# Fitting an antibody to a helix-turn-helix protein

The surface this antibody covers is mostly helical, with hydrophobic and aromatic side chains lying beside acidic and basic ones, some of them on neighbouring strands. It belongs to a helix-turn-helix conjugative transposon-like domain-containing protein.

Target sequence, possibly one domain of the protein: MTTRTGKTTDDERGLLPYPVIIAATKGEPQAMNIVCQHYAGYIAHLSMRKLRDERGNTYYGIDEDIRDRLRSKLMQAVLIFKI

Starting antibody Fv: VH: EVQLVESGGGLVQPGGSLRLSCAASGFTLNMGYTNWVRQAPGKGLEWVGEILFLLPFSTTHYAESVKGRFTISRDDSKNSLYLQMNSLKTEDTAVYYCARDLESGPPGGGVLEYYGPWGQGTTVTVSS VL: DIVMTQTPLSLSVTPGQPASISCKSSQSVQTRSGTDFLNWVLQKPGQSPQRLIYEASDRFSGVPDRFSGSGSGTDFTLKISRVEAEDVGVYYCMQEFDELTFGQGTKLEIK

Computed backbone of the complex, before any changes:
Amino acid sequence: MTTRTGKTTDDERGLLPYPVIIAATKGEPQAMNIVCQHYAGYIAHLSMRKLRDERGNTYYGIDEDIRDRLRSKLMQAVLIFKI
Amino acid sequence: EVQLVESGGGLVQPGGSLRLSCAASGFTLNMGYTNWVRQAPGKGLEWVGEILFLLPFSTTHYAESVKGRFTISRDDSKNSLYLQMNSLKTEDTAVYYCARDLESGPPGGGVLEYYGPWGQGTTVTVSS
Amino acid sequence: DIVMTQTPLSLSVTPGQPASISCKSSQSVQTRSGTDFLNWVLQKPGQSPQRLIYEASDRFSGVPDRFSGSGSGTDFTLKISRVEAEDVGVYYCMQEFDELTFGQGTKLEIK
Repeated sequence: MTTRTGKTTDDERGLLPYPVIIAATKGEPQAMNIVCQHYAGYIAHLSMRKLRDERGNTYYGIDEDIRDRLRSKLMQAVLIFKI
Repeated sequence: EVQLVESGGGLVQPGGSLRLSCAASGFTLNMGYTNWVRQAPGKGLEWVGEILFLLPFSTTHYAESVKGRFTISRDDSKNSLYLQMNSLKTEDTAVYYCARDLESGPPGGGVLEYYGPWGQGTTVTVSS
Repeated sequence: DIVMTQTPLSLSVTPGQPASISCKSSQSVQTRSGTDFLNWVLQKPGQSPQRLIYEASDRFSGVPDRFSGSGSGTDFTLKISRVEAEDVGVYYCMQEFDELTFGQGTKLEIK
């Protein structure tokens, strides 16, 4: 379900500002956090799985291991990115 | 609709080089994993390496048997990736496939267009 | 790396009868949230591999419901409830938890 009030299912991401990219590739913590936040919706989207609760009922939710793995891979990719 | 099409295979001598291509159509290679997998004649499937796209960022990872000799790169303008194979050995003889894995799919895991069928592959023969 | 072991390596089945293929991983391919990174693919004679099952038990679109996957963690099974002539080929299990690794393959033939 989507809303029209600034939340969108269409991931039309704006480009990250170039100074943020430069700083993130150098390992600056705030810049890296901005990059991770920019991709958080994409990562959450890719991390959705059919899961089971304690009673065995199925539901759709974020697999936190997948999300954490993707976030870590993003940070690794940023640190090796060539400007 | 969704396709990954391999090309660039051929006959090459040991120690030589070859560049394979994997062109995507019906979707954009901007997010998720794409893999190279190979199959030697009469043998099973073997993973070669991966590229994870989080454009403009990406990262690569390789099987130990090819590390240092093979490199995966991308060309976003052609919606393609490449496998550069250097210092080729006879044991690199195989059909090479590119394929997306499950982690690269949309939420819910049910969009088969993103996982697409494997293409026909491209054949690399390394022989004296 | 994670070793995938399939049994049997070869099956000969009378048409209409069931078939069962086992796949065991050397370590768990399940996340703490319960996602099993286990797939099944089929390679028919002279063809490229095609996907059958993902996340241990979910069929890809267009895969007949006579194919079913089960298991979790380290032990997985592919079942075909009624084998048909078109099911001939080599079946591979494949894990995606850590890199990609494949089982040796199970060749299915009609007798």

The prefixes H: and L: mark the binder's heavy and light chains, and residues without a prefix are the target's. Numbering runs sequentially along each chain instead of following an antibody scheme. All structures and outcomes here are computed, not measured. Each step makes one or more swaps in the parent, the best design so far, and only an improvement replaces it.

## The light chain at Arg69 and the heavy chain's second loop

Does L:p.Phe97Tyr make a better binder, a worse one or an equivalent one? An equivalent one, by prediction, so the parent stays. Both residues hydrogen-bond to Arg69 through the backbone. Tyrosine also rests against that arginine, and L:Arg32 gains a salt bridge to Asp68, but these additions bring no clear benefit.

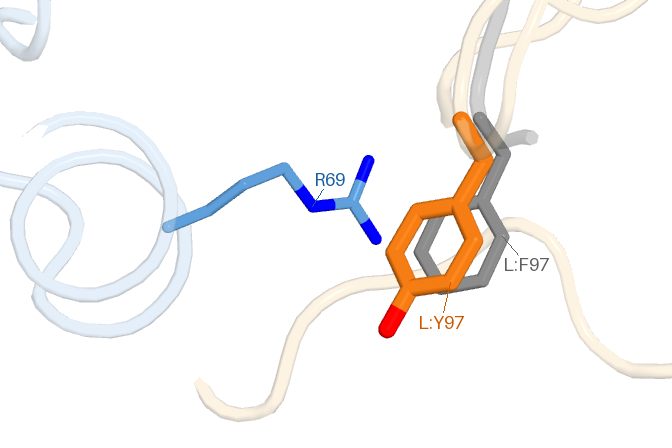
L:p.Phe97Tyr beside Arg69, with the old side chain gray, the new one orange and the target's residues blue. Throughout, dashed lines are the polar contacts of just the one model drawn; a bond that most other predictions lack is treated as absent in the text.

Is H:p.Phe57Tyr neutral as far as binding goes? No, it is predicted to be detrimental. H:Phe57, in CDR-H2, nestles among Val35, Tyr39, Leu74, Ala77, Val78 and Phe81. Tyrosine keeps all but Val35, and its hydroxyl is probably a poor match for such greasy surroundings.

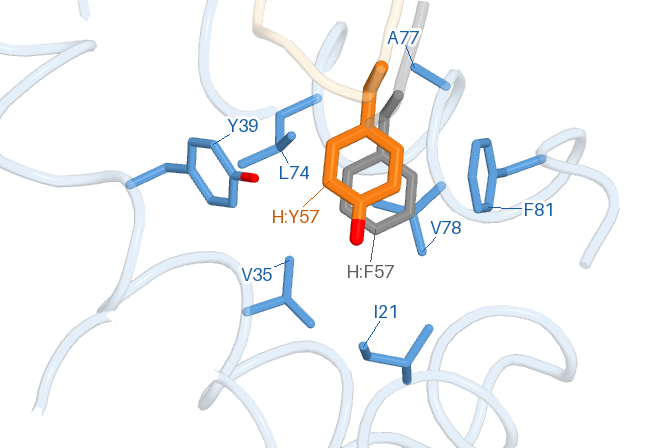
H:p.Phe57Tyr among Val35, Tyr39, Leu74 and Phe81.

How does H:p.Phe57Leu/p.Ser58Tyr affect the favourability of binding? In the model, it goes down. Leucine no longer reaches Val35 or Leu74, and H:Pro56 loses Phe81. The new tyrosine only grazes Ala77. An underfilled hydrophobic patch is a likely cause, though the swaps are not separated.

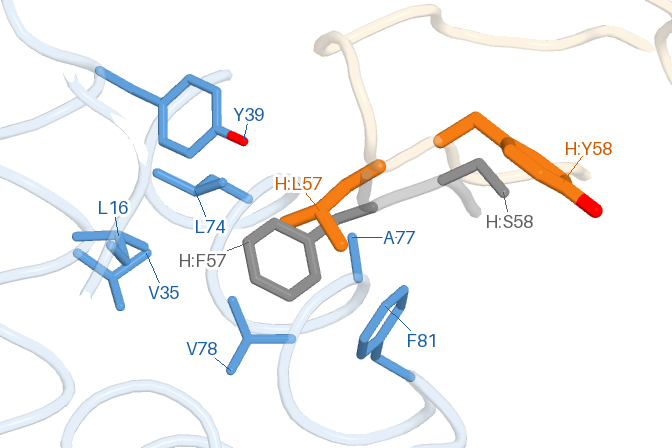
H:p.Phe57Leu/p.Ser58Tyr with Val35, Leu74, Ala77 and Phe81.

## Along the helix from Asp65 to Leu74

How does H:p.Tyr33Arg/L:p.Phe97Asp look for binding? Poor; predicted binding deteriorates. Aspartate adds a salt bridge to Arg69, but arginine puts a positive charge near Lys73, which the CDR-H1 tyrosine merely brushes. H:Leu52 also loses Leu70. Repulsion and lost packing may outweigh the new charge pair.

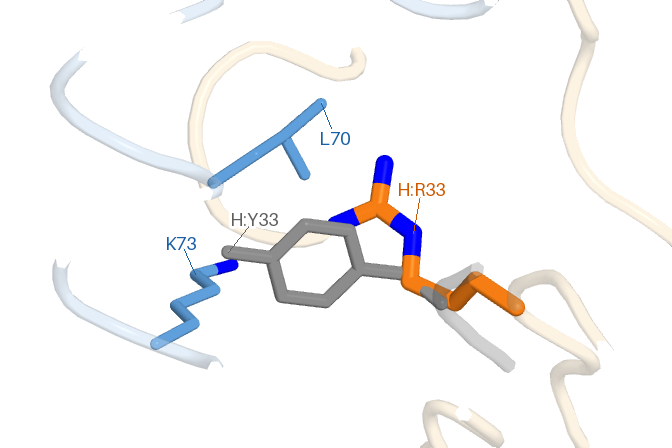
H:p.Tyr33Arg beside Leu70 and Lys73.

Is the binder better, worse or equivalent with H:p.Leu54Trp/p.Glu103Trp/L:p.Glu96Gln? Equivalent, as computed. H:Trp54 extends from Leu74 to Tyr39, Tyr42, Ile43 and Leu70. H:Trp103 trades the Arg69 salt bridge for packing against Ile66, Arg69 and Leu70, while L:Gln96 loses a faint touch on Arg69. The pose shifts, so the bulkier rings may rearrange the fit without improving it.

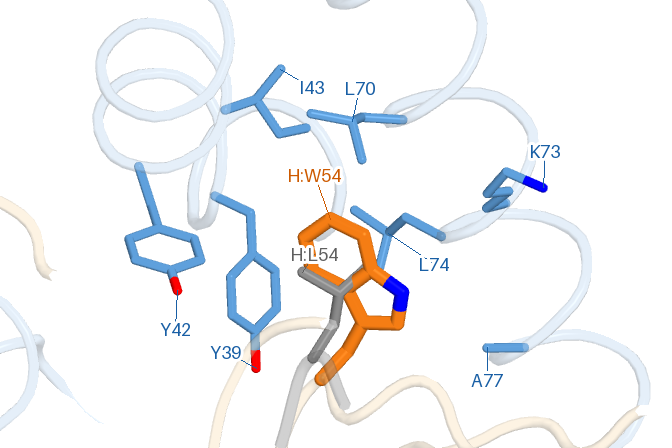
H:p.Leu54Trp among Tyr39, Tyr42, Ile43, Leu70 and Leu74.

Is H:p.Ser58Trp/p.Pro107Ser/L:p.Arg32Met a neutral change? No, it harms modelled binding. L:Arg32, in CDR-L1, holds Asp65 through a salt bridge, packing and a backbone hydrogen bond, whereas methionine scarcely reaches it. H:Ser107 gives up proline's contact with His45, and H:Trp58 stays peripheral. Either loss could contribute.

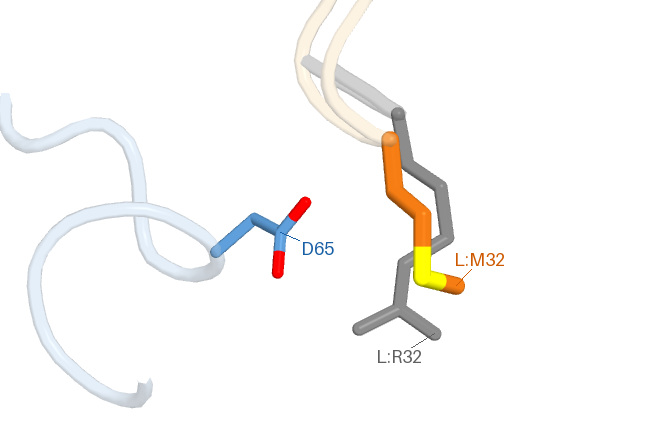
L:p.Arg32Met beside Asp65.

## The hydrophobic patch and the strands around Arg49

What does H:p.Phe57Ala/p.Gly105Ala/p.Gly108Tyr do to the favourability of binding? It falls steeply in the prediction. H:Ala57 retains only Ala77 and Phe81. In CDR-H3, H:Ala105 skims the surface and H:Tyr108 meets His45, which apparently cannot make up for the missing ring.

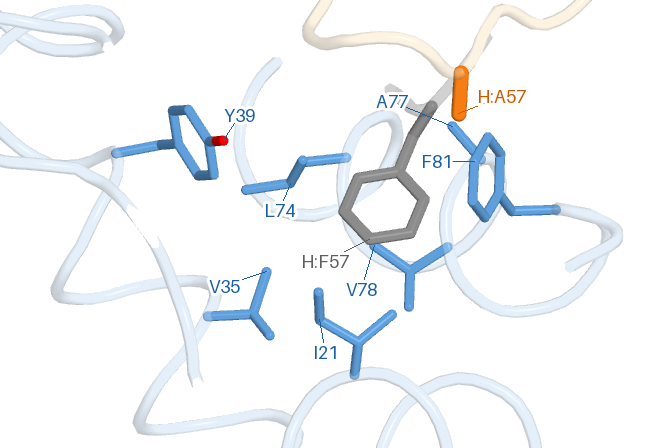
H:p.Phe57Ala among Tyr39, Leu74, Ala77 and Phe81.

What is the outlook for H:p.Phe57Ser/p.Gly108Glu/L:p.Thr35Arg? Very poor; predicted binding deteriorates sharply. No reliable arrangement of the complex emerges, so the new contacts are unknown. Plausible causes include a small polar residue facing the hydrophobic patch and a positive charge where L:Thr35 lies against Arg49.

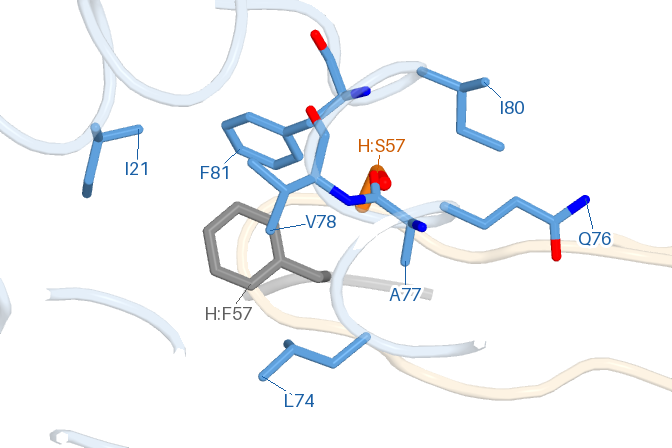
H:p.Phe57Ser overlaid on the parent's pose, with Leu74, Val78 and Phe81.

Does H:p.Leu102Ile/p.Ser104Phe give a better, worse or equivalent binder? A better one, by prediction, and it becomes the parent. Where serine only brushes Leu46, H:Phe104 lies against Met48, Arg49 and Tyr60. H:Ile102 has no lasting contact, while H:Tyr33, L:Phe37 and L:Asp58 gain packing. Covering the strands with a hydrophobic side chain is the likely benefit, although neither swap is tested alone.

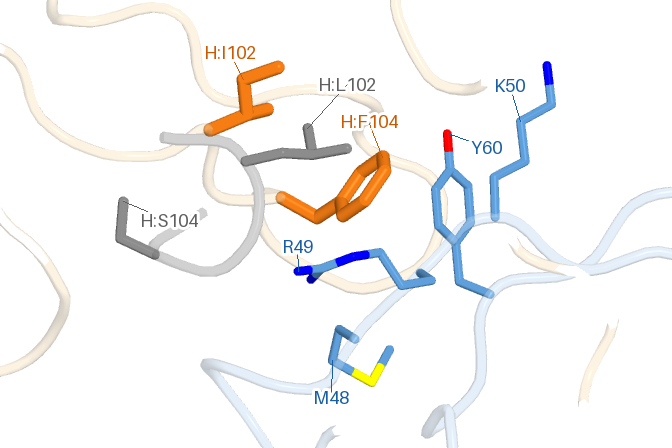
H:p.Leu102Ile/p.Ser104Phe with Met48, Arg49 and Tyr60, the earlier binder overlaid on the variant's pose.

Is H:p.Gly105Ile/p.Gly116Ala/L:p.Thr35Val neutral for binding? No, it is computed to be beneficial, and all three swaps carry forward. L:Val35 stays against Arg49 but lacks threonine's hydrogen bond to Asp63, and L:Ser33 loses its packing there too. Neither heavy-chain position touches the target steadily, before or after. The contacts do not explain the gain, though replacing glycines might restrain CDR-H3.

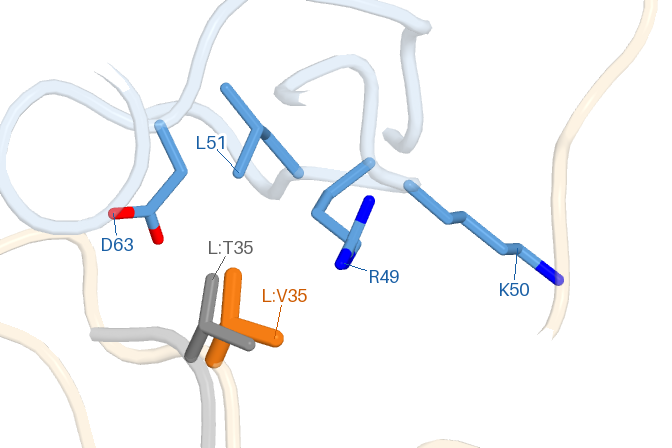
L:p.Thr35Val with Arg49, Lys50, Leu51 and Asp63.

## CDR-H2 between Tyr39 and Phe81

How does the favourability of binding respond to H:p.Leu52Met/p.Leu54Met/p.Leu55Ile? It is essentially unaffected in the model, and the parent stays. H:Met52 keeps Lys73 but loses Leu70, while H:Met54 picks up Leu70 and Ile43. H:Ile55 preserves the backbone hydrogen bond to Tyr39. These similar hydrophobic residues seem to share out much the same work.

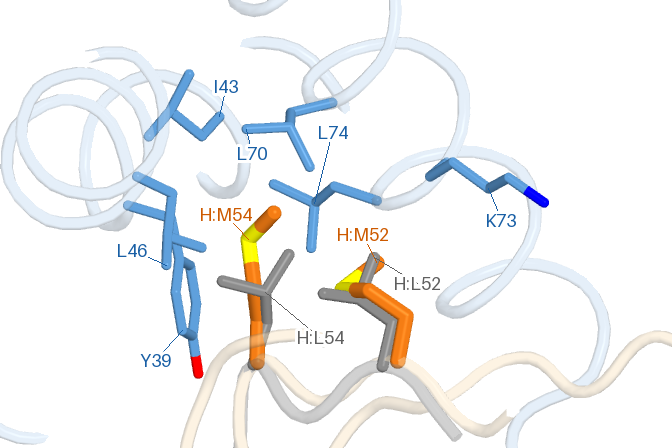
H:p.Leu52Met/p.Leu54Met with Tyr39, Ile43, Leu70 and Lys73.

How does H:p.Pro56Ile look for binding? Promising: predicted binding improves, and this is the new parent. Isoleucine meets Phe81, as proline does. Next door, H:Leu55 exchanges its backbone hydrogen bond to Tyr39 for packing against Tyr39 and Tyr42, and further away H:Pro107 reaches Tyr60. Removing proline's backbone constraint may let the loop settle more snugly.

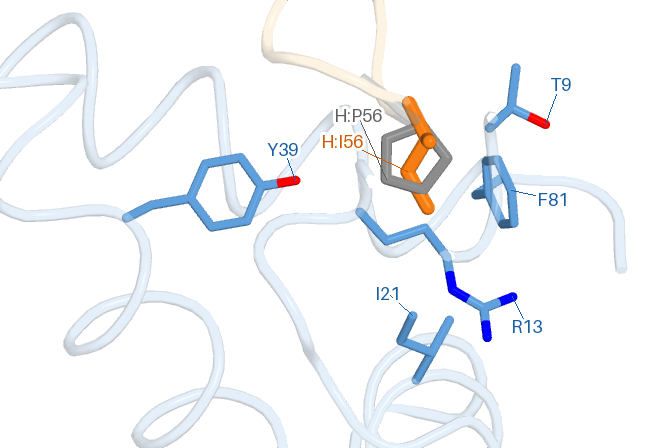
H:p.Pro56Ile with Ile21, Tyr39 and Phe81.

Does H:p.Ile56Pro/p.Phe57Leu leave the binder better, worse or equivalent? Far worse, by prediction. The restored proline loses Phe81, and H:Leu57 holds only Val78 and Phe81, abandoning Tyr39, Leu74 and Ala77. H:Leu55 reverts from packing to its hydrogen bond. The step probably combines two costs, undoing the previous gain and shrinking the central side chain.

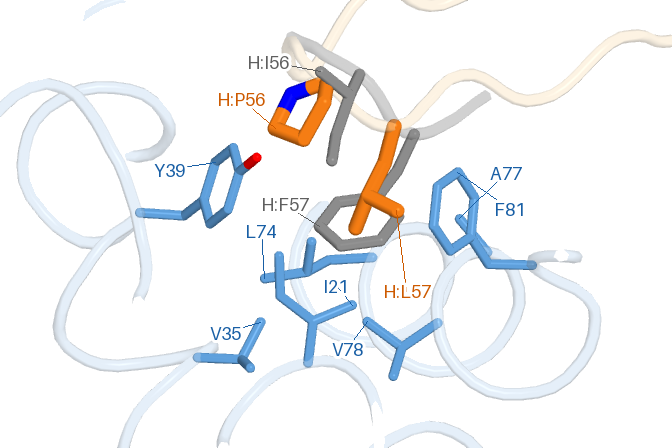
H:p.Ile56Pro/p.Phe57Leu among Tyr39, Leu74, Val78 and Phe81.

## Across the helices and strands

Is binding indifferent to H:p.Phe57Ala/p.Phe104Trp/L:p.Glu55Ile? No, the change is predicted to be severely detrimental. In the parent, H:Phe57 covers the hydrophobic patch, H:Phe104 leans on Arg49, and L:Glu55 grazes Arg49 and Lys50. The variant cannot be placed with confidence, so blame is uncertain, but every variant lacking H:Phe57 fares worse than its parent.

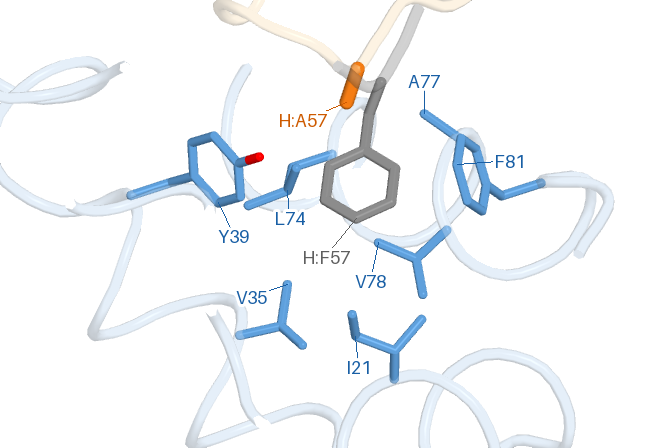
H:p.Phe57Ala with Tyr39, Leu74, Val78 and Phe81.

What happens to the favourability of binding with H:p.Leu55Thr/p.Ile56Tyr/L:p.Val35Tyr? It drops a long way in the model. H:Thr55 keeps both target tyrosines and adds a hydrogen bond to Tyr39, but H:Tyr56 hardly engages Phe81. L:Tyr35 stays on Arg49, while L:Phe37 loses its packing there and H:Glu103 loses a hydrogen bond to His45. The new tyrosines may be too bulky for these sites.

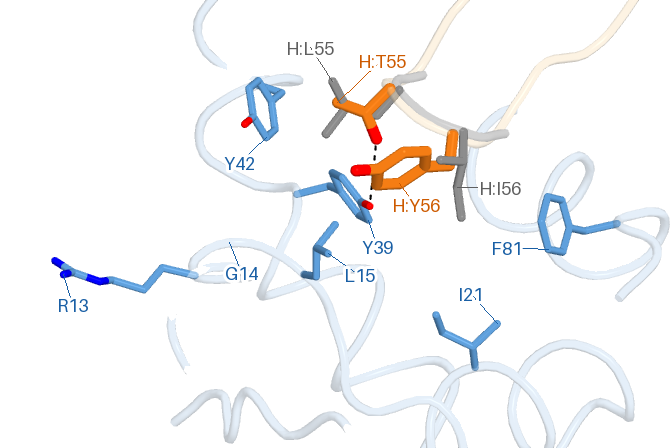
H:p.Leu55Thr/p.Ile56Tyr with Tyr39, Tyr42 and Phe81.

What are the prospects for H:p.Ile102Leu/p.Phe104Leu/L:p.Phe37Leu? Unremarkable, with predicted binding about the same and the parent retained. H:Leu104 keeps Arg49 and adds Met48, H:Leu102 brushes Arg49, and L:Leu37 keeps Ile66 while releasing Arg49. This suggests that the strands accept hydrophobic cover without needing an aromatic ring.

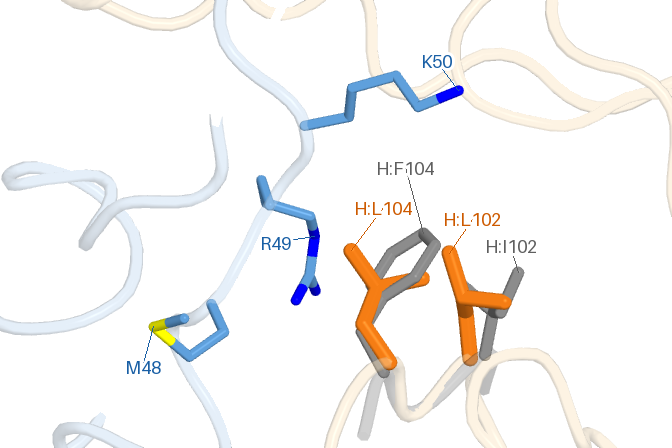
H:p.Ile102Leu/p.Phe104Leu with Met48, Arg49 and Lys50.

Is the binder with H:p.Tyr33Glu/p.Leu55Asp/p.Ser58Met better, worse or equivalent? Worse, as computed. H:Glu33 trades packing against Leu70 for a salt bridge to Lys73, which H:Glu50 also engages. H:Asp55 hydrogen-bonds to Tyr39 but loses Tyr42, H:Met31 loses Leu46, and H:Met58 remains marginal. The new polar bonds probably fail to repay the lost packing and the cost of stripping water from charges.

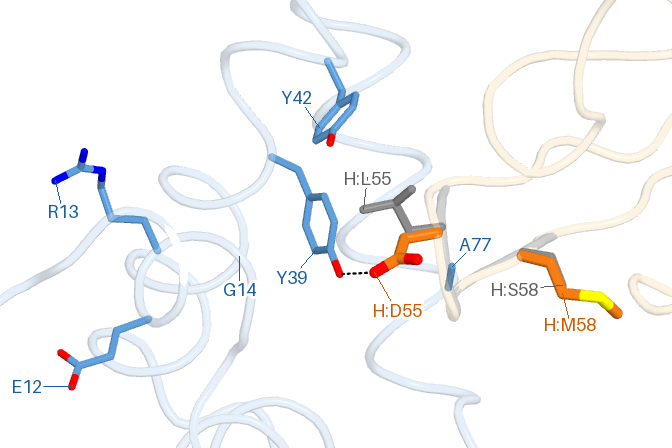
H:p.Leu55Asp/p.Ser58Met with Tyr39, Tyr42 and Ala77.

## The whole interface

The best design overall carries H:p.Pro56Ile/p.Leu102Ile/p.Ser104Phe/p.Gly105Ile/p.Gly116Ala/L:p.Thr35Val. It is predicted to bind far better than the starting antibody, with a confidently modelled interface.

Final sequence: VH: EVQLVESGGGLVQPGGSLRLSCAASGFTLNMGYTNWVRQAPGKGLEWVGEILFLLIFSTTHYAESVKGRFTISRDDSKNSLYLQMNSLKTEDTAVYYCARDIEFIPPGGGVLEYYAPWGQGTTVTVSS VL: DIVMTQTPLSLSVTPGQPASISCKSSQSVQTRSGVDFLNWVLQKPGQSPQRLIYEASDRFSGVPDRFSGSGSGTDFTLKISRVEAEDVGVYYCMQEFDELTFGQGTKLEIK

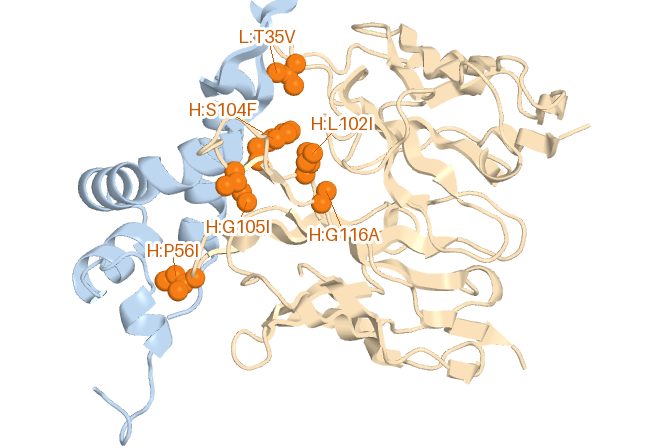
The final complex, with the target pale blue, the binder pale orange and side chains that differ from the start as orange spheres.

Above all, the predictions favor hydrophobic cover of the helices by CDR-H2. That means H:Phe57 against Tyr39, Leu74, Ala77, Val78 and Phe81, supported by H:Ile56, the only gain traced to a single swap. H:Leu52, H:Leu54 and H:Leu55 appear to tolerate other nonpolar side chains.

On the strands, they favor a sizeable hydrophobic residue such as H:Phe104 or H:Leu104 over Arg49, with the compact L:Val35 nearby, although this evidence comes from combined swaps. The favored design also keeps matching polar partners: L:Arg32 with Asp65, L:Thr31 with Asp63, and L:Asp58 with Lys50 and Arg52.

The predictions argue most firmly against replacing H:Phe57. More tentatively, they disfavor removing L:Arg32, putting either charge in place of H:Tyr33, making H:Leu55 polar, or enlarging H:Ile56 and L:Val35 to tyrosine. On this surface, they give little reason to buy a new salt bridge or hydrogen bond at the expense of well-fitted hydrophobic packing.